User: The target is a DUF2524 domain-containing protein from Bacillaceae, possibly one domain of it.

Target sequence: MATRQSVENCLQQCEEVLRIASDEYTQGAKQEHYNDESYIEAQGLLQTAANEIETLVASGNLQQREQLKLMRNQIQQMQHNMIVLNR

Starting nanobody, numbered sequentially: QVQLQESGGGLVQAGGSLRLSCAASGRTRILRMVGWFRQAPGKEREFVTAITLSDGTTNYADSVKGRFTISRDNAKNTAYLQMNSLKPEDTAVYYCAGSYSFLSVAIEAFQYWGQGTQVTVSS

A model of the two together, with the target as the first chain:
């Protein structure tokens, strides 16, 4: 095993990442030209989470892979939303 | 915007002990891991240890296992490096580093860096 992280810890961490990003997305949508370093940081956090899901997906059982893939979709949707939002 | 500030470096005799601190400030909720790297004169910066903030999982370079201990106090946003049985080979600038990653201890996974604190171990 390359890491000590479990699939459960990954899913918990990714949920927190989504909450952080959702908060930034909501602020960006309300404030035209919101050019905050925290928005950019949230995008980086999402990308790191996506990368770590990919690391774990190959080693999970069927149920774990399905949970990871569902989380991946949520992260990818938030990444898309944050990219298309005019800042 | 996360800022990392190291403290606790200094000069110590071989066999001695030293405790480093890394205080994080700013948007610390984005940090998933805090670690320590070191750079000796004429060498590349190398991994020493890291701790995952969520569950306290630790990783150590082989050269420091059994001598160094990383810990954290999440309430104070501070990580600690206890260094025991110090050797002249441990002489280096020690850098605190922060990461969005909770899996990788590769140097490329760390986005935030302190300015470094000098540790000098004399014979």
């Amino acid at each position: 095993m390359a890491t000590r992280q479990s699939v459960e810890n990954c899913l918990q961490q990714c949920e927190e990442v989504l909450r952080i990003a959702s908060d930034e997305y909501t602020q960006g949508a309300k404030q035209e030209h919101y050019n905050d370093e925290s928005y950019i940081e949230a995008q980086g956090l999402l990308q790191t989470a996506a990368n770590e899901i990919e690391t774990l997906v190959a080693s999970g059982n069927l149920q774990q892979r399905e949970q990871l893939k569902l989380m991946r979709n949520q992260i990818q949707q938030m990444q898309h939303n944050m990219i298309v939002l005019n800042r | 915007q996360v800022q990392l500030q190291e403290s606790g470096g200094g000069l110590v005799q071989a066999g001695g002990s030293l405790r480093l601190s890394c205080a994080a400030s700013g948007r610390t909720r984005i940090l998933r891991m805090v670690g320590w790297f070191r750079q000796a004169p004429g060498k590349e910066r190398e991994f020493v240890t890291a701790i995952t903030l969520s569950d306290g999982t630790t990783n150590y370079a082989d050269s420091v296992k059994g001598r160094f201990t990383i810990s954290r106090d999440n309430a104070k946003n501070t990580a600690y490096l206890q260094m025991n049985s110090l050797k002249p080979e441990d002489t280096a600038v020690y850098y605190c580093a922060g990461s969005y990653s909770f899996l990788s201890v590769a140097i490329e996974a760390f986005q935030y860096w302190g300015q470094g604190t000098q540790v000098t171990v004399s014979s």

Model: Every structure and binding effect discussed here is a computed prediction, not a measurement.

User: The first round is S54->L in the binder's CDR2, where serine hydrogen-bonds to the target's N9 and Q13. Does it cost us any binding?

Model: No, it is predicted to gain binding, and becomes the template, the best design so far. Leucine rests against the target's Q12 and Q13, probably covering enough of their side chains to repay the lost hydrogen bonds. In the binder's CDR3, F102 also reaches the target's A49, and the S104 backbone bonds to its E52.

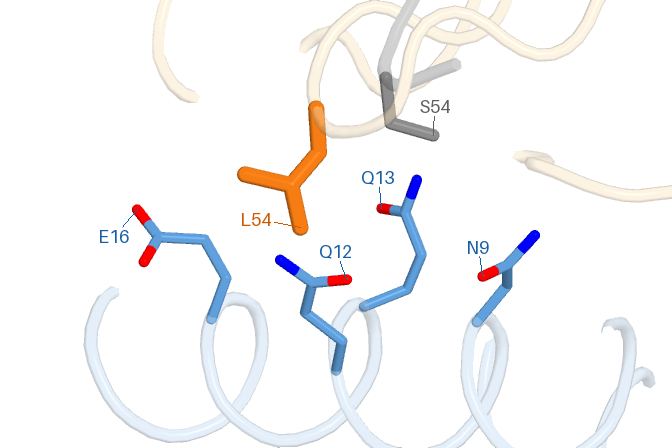
S54->L near target N9, Q12, Q13 and E16, with the old side chain gray, the new one orange and target residues blue. Throughout, dashed lines are the polar contacts of just the one model drawn; some don't hold up in repeat predictions, and the text doesn't count them.

User: The binder's S101, in CDR3, hydrogen-bonds to the target's E52. Does S101->N bind more tightly than the template?

Model: No, far less tightly in the prediction, so serine stays. Asparagine keeps a bond to E52 and adds contact with the target's T48, so the contacts don't explain the drop. The larger side chain may crowd the loop.

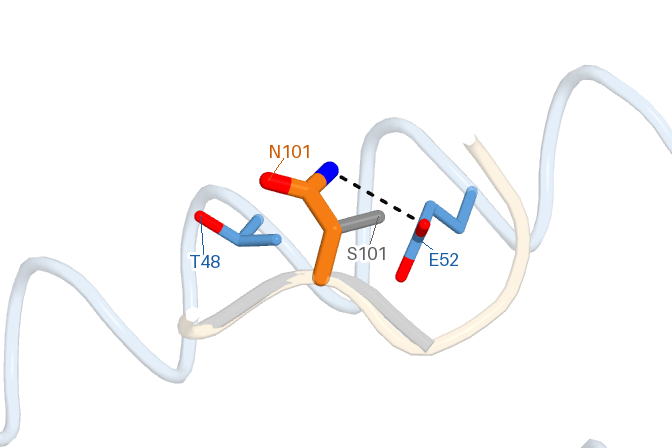
S101->N beside target T48 and E52.

User: In the binder's CDR1, R27 forms salt bridges with the target's E37 and E41 and touches S38, while I30 touches L45. Does R27->K with I30->Y bind less well?

Model: Yes, less well by prediction, and neither is kept. Tyrosine meets the target's I20, E41 and L45 and hydrogen-bonds to E24, but lysine holds only S38. Losing both salt bridges may outweigh the additions, though the two effects can't be separated.

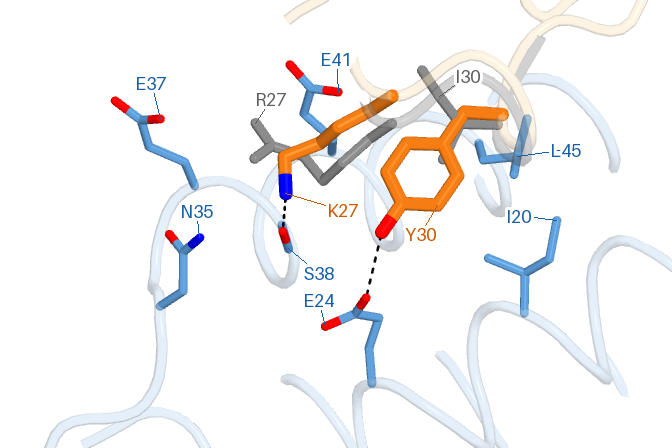
R27->K and I30->Y with target I20, E24, E37, S38, E41 and L45.

User: The binder's Y100, in CDR3, lies against the target's G44, L45 and T48. Does Y100->I cost anything?

Model: No, predicted binding improves, making this the template. Isoleucine keeps L45 and T48, while the binder's I30 picks up the target's E41 and L54 picks up E16. This largely nonpolar stretch of helix may prefer a side chain without tyrosine's hydroxyl.

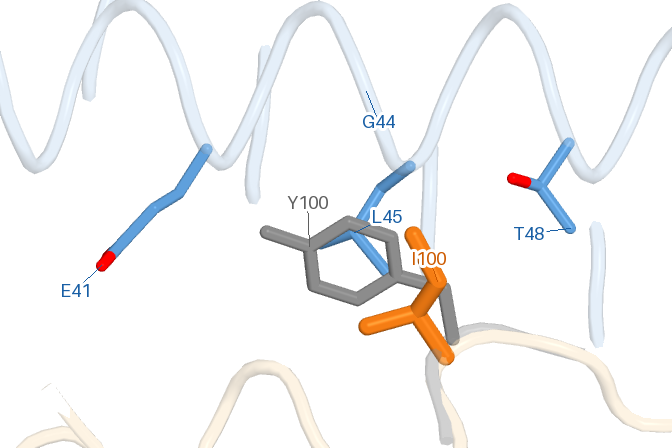
Y100->I facing target E41, G44, L45 and T48.

User: Next is R27->K with T52->H. The binder's R27 bridges to the target's E37 and E41, and its T52, in CDR2, only grazes Q13. Is binding tighter?

Model: No, it is predicted to be far weaker, and the template stands. The variant can't be placed reliably on the target, so there are no new contacts to read. Lysine may again miss the salt bridges, or histidine may be too bulky.

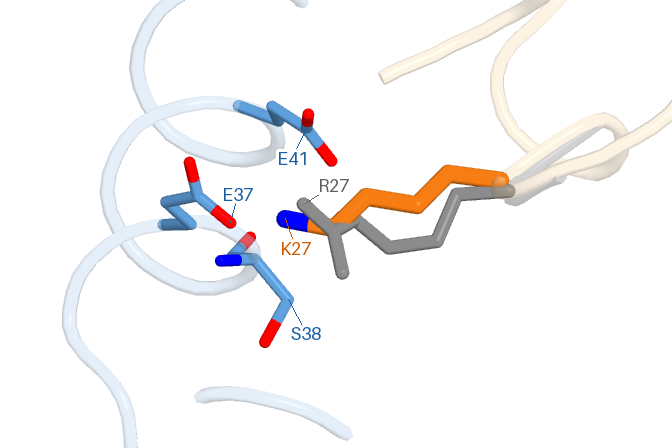
R27->K near target E37, S38 and E41, with the variant laid onto the template's pose.

User: The binder's L103, in CDR3, leans on the target's E52 and L56, and its backbone bonds to E52. Does L103->N bind less well?

Model: Yes, far less well in the model, with no trustworthy binding arrangement, so leucine remains. A short, polar amide is probably a poor partner for the target's greasy L56.

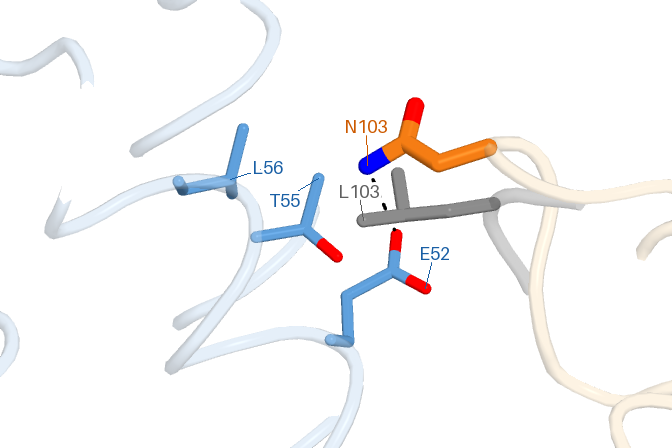
L103->N near target E52, T55 and L56.

User: The binder's I30 touches the target's E41 and L45, and its S104 backbone bonds to E52. Is there a cost to I30->K with S104->G?

Model: Yes, a large predicted loss, and both are dropped. How this variant would sit is uncertain. Lysine brings a charge next to the target's L45, and glycine may loosen CDR3; either could be responsible.

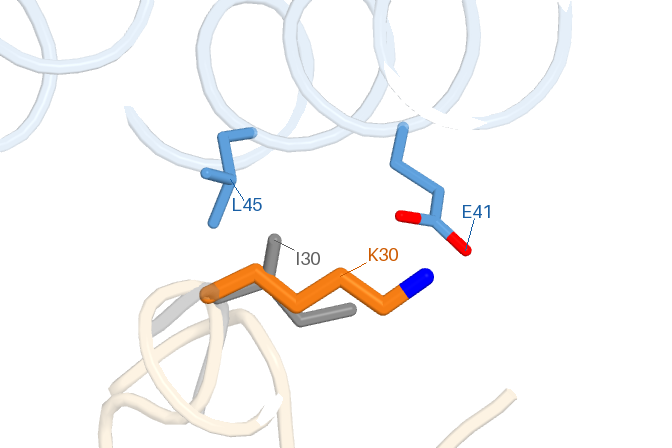
I30->K near target E41 and L45, with the variant laid onto the template's pose.

User: The binder's D55, in CDR2, touches the target's N9, and its I100 touches L45 and T48. Do D55->N and I100->W together bind more tightly?

Model: Yes, more tightly as modelled, and both enter the template. Asparagine hydrogen-bonds to the target's N9 and Q13, and tryptophan spreads over E41, G44, L45 and T48. The binder's F102 gains the target's C14, while its I30 loses E41 and R27 lies less snugly there.

Removing a negative charge plausibly suits this acidic face, and the target's G44, having no side chain, leaves room for a broad ring. Neither substitution can take the credit alone.

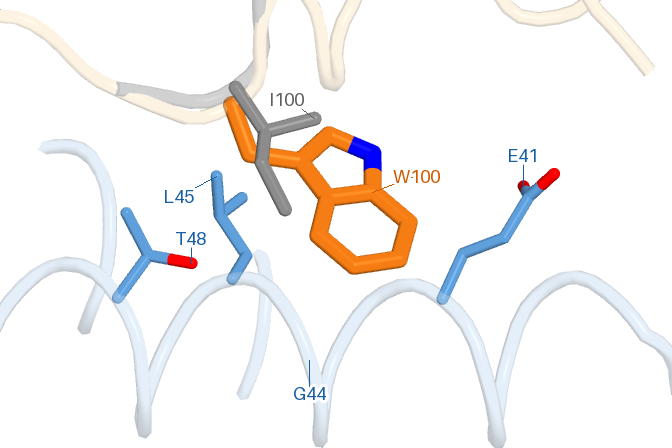
I100->W over target E41, G44, L45 and T48.

User: Now N55->H with F102->V. The binder's N55 bonds to the target's N9 and Q13, and its F102 nestles among C10, Q13, C14, A49 and E52. Is binding weaker?

Model: Yes, it is predicted to be far weaker, with no dependable placement, so neither stays. Valine is probably too short to span both helical stretches as phenylalanine does, though histidine may also disturb the hydrogen bonds.

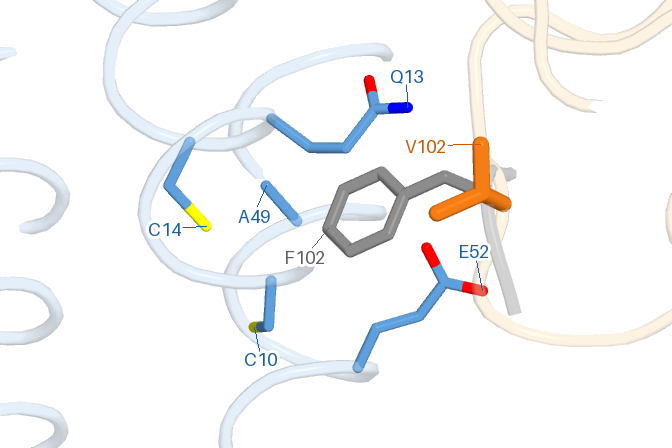
F102->V among target C10, Q13, C14, A49 and E52, with the variant laid onto the template's pose.

User: The binder's L31, in CDR1, makes no lasting contact with the target. Does L31->I cost anything?

Model: No cost; predicted binding holds, and the template is unchanged. Isoleucine also stays clear of the target, which probably explains the tolerance. The binder's I30 regains the target's E41 and R32 bonds to Q13, without evident benefit.

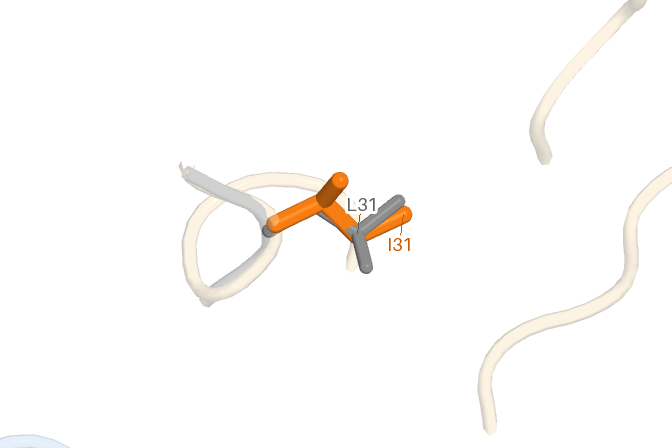
L31->I, with no target residue close enough to draw.

User: What about I30->V with F102->V? The binder's I30 touches the target's L45, and F102 fills the site around C10, C14 and A49. Is that tighter?

Model: No, far less tight by prediction, with no credible complex, and the pair is discarded. Both substitutions trim hydrophobic side chains. F102->V is common to two large losses, which casts suspicion on it, but neither round isolates it.

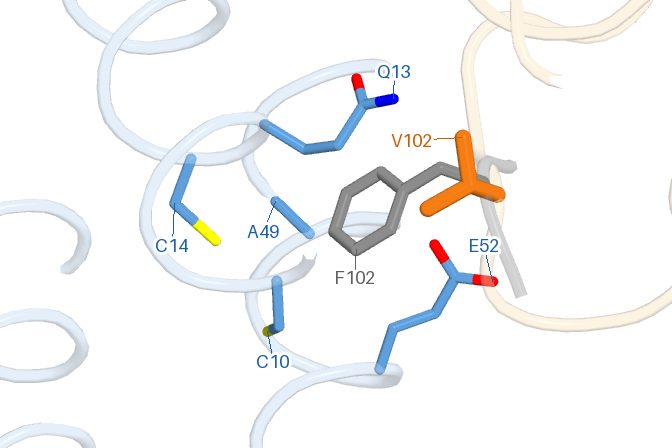
F102->V among target C10, Q13, C14, A49 and E52, with the variant laid onto the template's pose.

User: Back to the binder's L103, against the target's E52 and L56. Does L103->R bind less well?

Model: Yes, predicted binding falls sharply and the variant finds no settled position, so leucine stays. Although the target's E52 is acidic, both asparagine and arginine fare badly here, suggesting that nonpolar contact with L56 matters more.

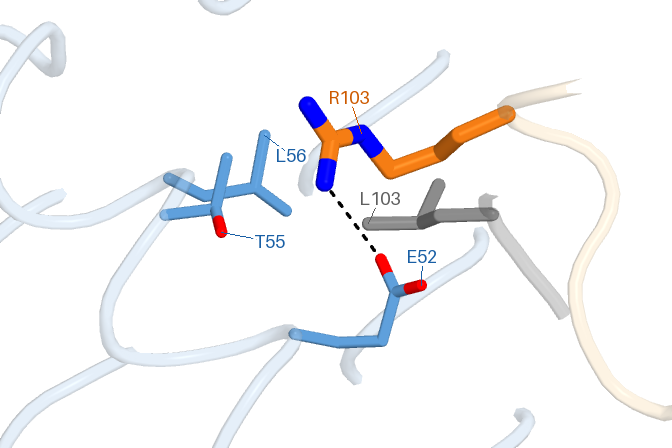
L103->R near target E52, T55 and L56.

User: The binder's L54 lies along the target's Q12, Q13 and E16. Does L54->E cost us binding?

Model: Yes, a great deal is predicted to be lost, and leucine is retained. The binding geometry is unresolved, but glutamate would plausibly be repelled by the target's E16 while giving up leucine's nonpolar surface.

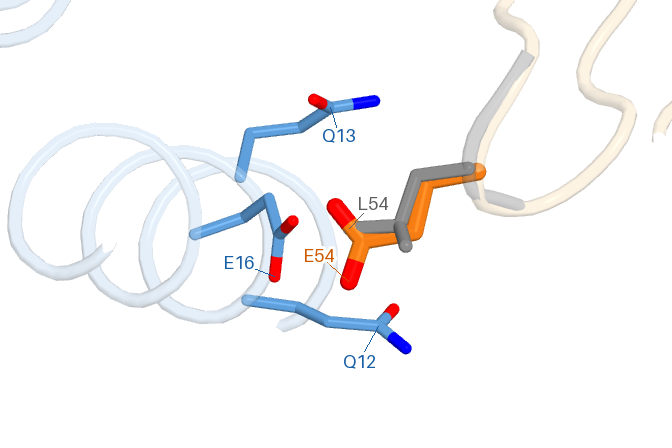
L54->E near target Q12, Q13 and E16, with the variant laid onto the template's pose.

User: Does L103->M, replacing the binder's leucine against the target's E52 and L56, bind more tightly?

Model: No, about as tightly in the prediction, so the template stands. Methionine keeps both contacts and the backbone bond to E52. Its tolerance supports the idea that this position needs a hydrophobic side chain of roughly leucine's size.

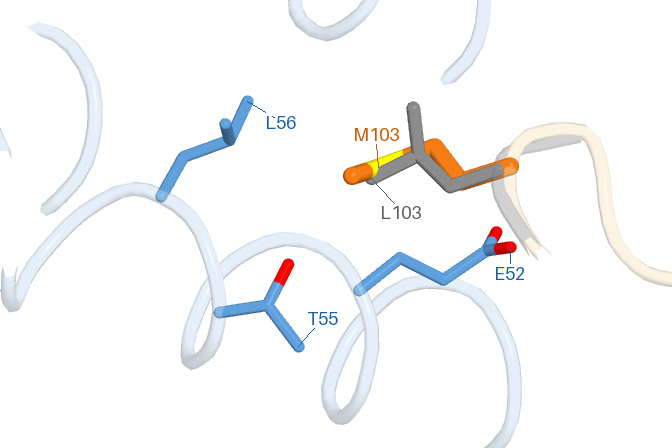
L103->M beside target E52, T55 and L56.

User: S101->G removes the binder's hydroxyl that bonds to the target's E52. Does it bind less well?

Model: No, it is expected to bind about as well, and isn't carried forward. Glycine only brushes the target's T48 and E52. Given the loss with asparagine, small size seems to matter more than the hydrogen bond.

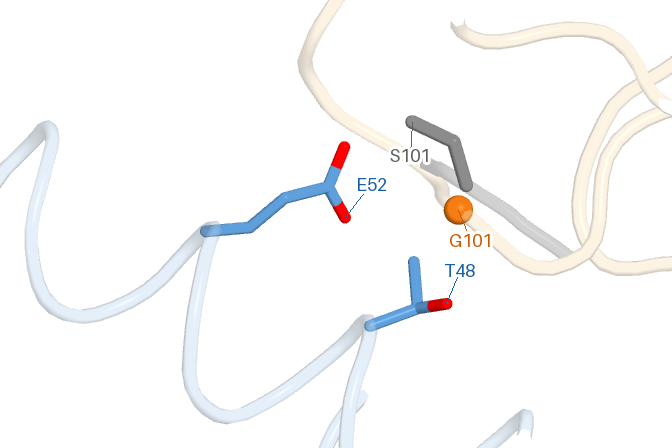
S101->G beside target T48 and E52.

User: The binder's R32, in CDR1, rests against the target's L45. Does R32->L cost anything?

Model: Yes, the modelled loss is large, and arginine stays. Leucine no longer reaches L45 and just skims the target's Q13 and V17, while the binder's N55 loses its bond to Q13. Arginine's length, and perhaps its charge near this acidic surface, appears to matter.

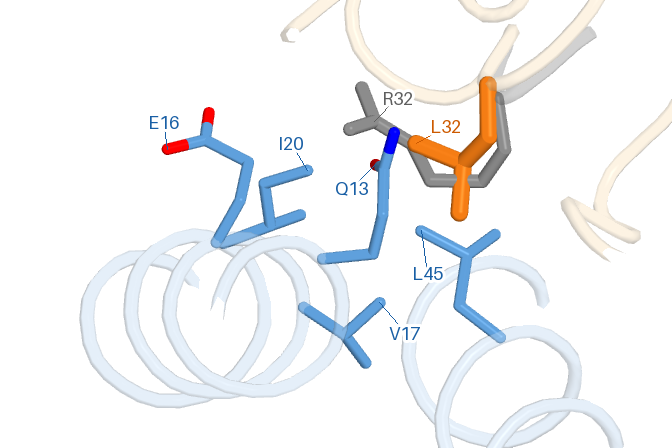
R32->L with target Q13, E16, V17, I20 and L45.

User: The binder's R27 still bridges to the target's E37 and E41 and touches S38. Does R27->L bind more tightly?

Model: No, less tightly by prediction, so arginine is kept. Leucine retains only S38, and the binder's T57 loses a hydrogen bond to the target's N9. A new salt bridge from the binder's R29 to the target's E24 apparently can't replace those that R27 provides.

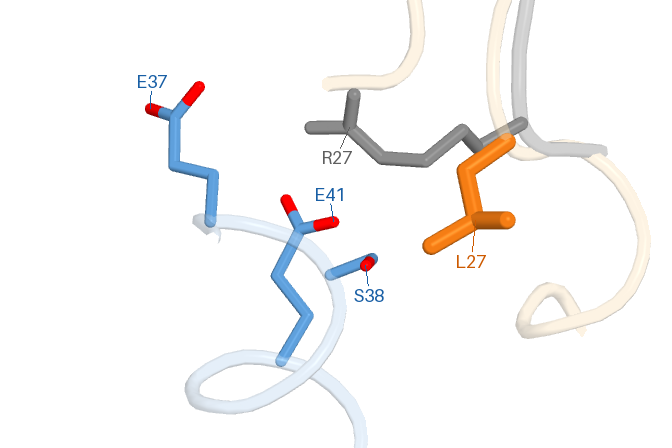
R27->L near target E37, S38 and E41.

User: Now S101->G and L103->M together, where the binder's serine bonds to the target's E52 and its leucine touches E52 and L56. Is binding weaker?

Model: No, predicted binding is about the same, and the template stays. Glycine makes only glancing contact and methionine preserves leucine's interactions, so the two seem as neutral together as apart.

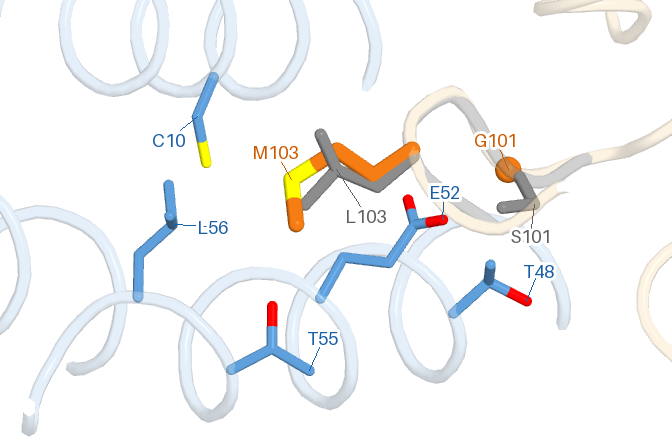
S101->G and L103->M with target C10, T48, E52, T55 and L56.

User: Which design is best overall?

Model: The template from round eight, carrying S54->L, D55->N and Y100->W relative to the start. It is predicted to bind far better than the starting nanobody, with a confidently modelled interface.

Final sequence: QVQLQESGGGLVQAGGSLRLSCAASGRTRILRMVGWFRQAPGKEREFVTAITLLNGTTNYADSVKGRFTISRDNAKNTAYLQMNSLKPEDTAVYYCAGSWSFLSVAIEAFQYWGQGTQVTVSS

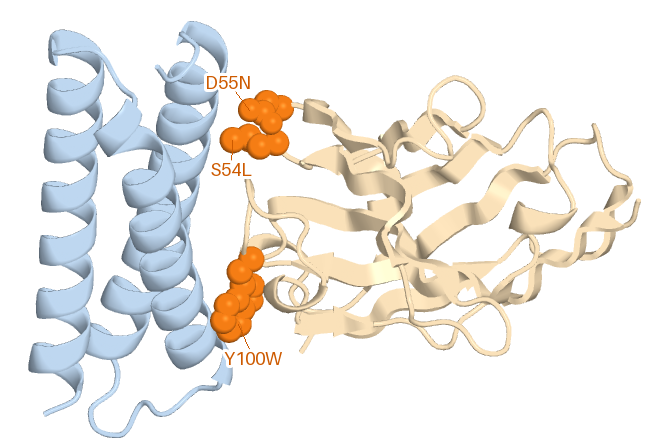
The whole final complex, with the target pale blue, the binder pale orange and side chains that differ from the start as orange spheres.

User: What does this target want from a binder?

Model: The predictions favor a hydrophobic CDR3 laid across the target's helices. At binder position 100, that means tryptophan over the target's G44, L45 and T48, with isoleucine also improving on tyrosine. Position 101 should be small, serine or glycine. F102 reaches the target's C10, C14 and A49 and looks worth keeping, although it changes only in paired substitutions. Position 103 needs leucine or methionine against the target's L56, and the binder's backbone from 102 to 104 hydrogen-bonds to E52.

In CDR1, the predictions favor R27 against the target's E37 and E41, and the long R32 beside I30 at the target's L45. The binder's R29 pairs with the target's D23 but is never varied. In CDR2, they favor leucine at 54 along the target's Q12, Q13 and E16, with N55 bonding to N9 and Q13, though its separate contribution is unknown.

They argue against glutamate at binder position 54, asparagine at 101, polar or charged side chains at 103, and trading R27 or R32 for leucine.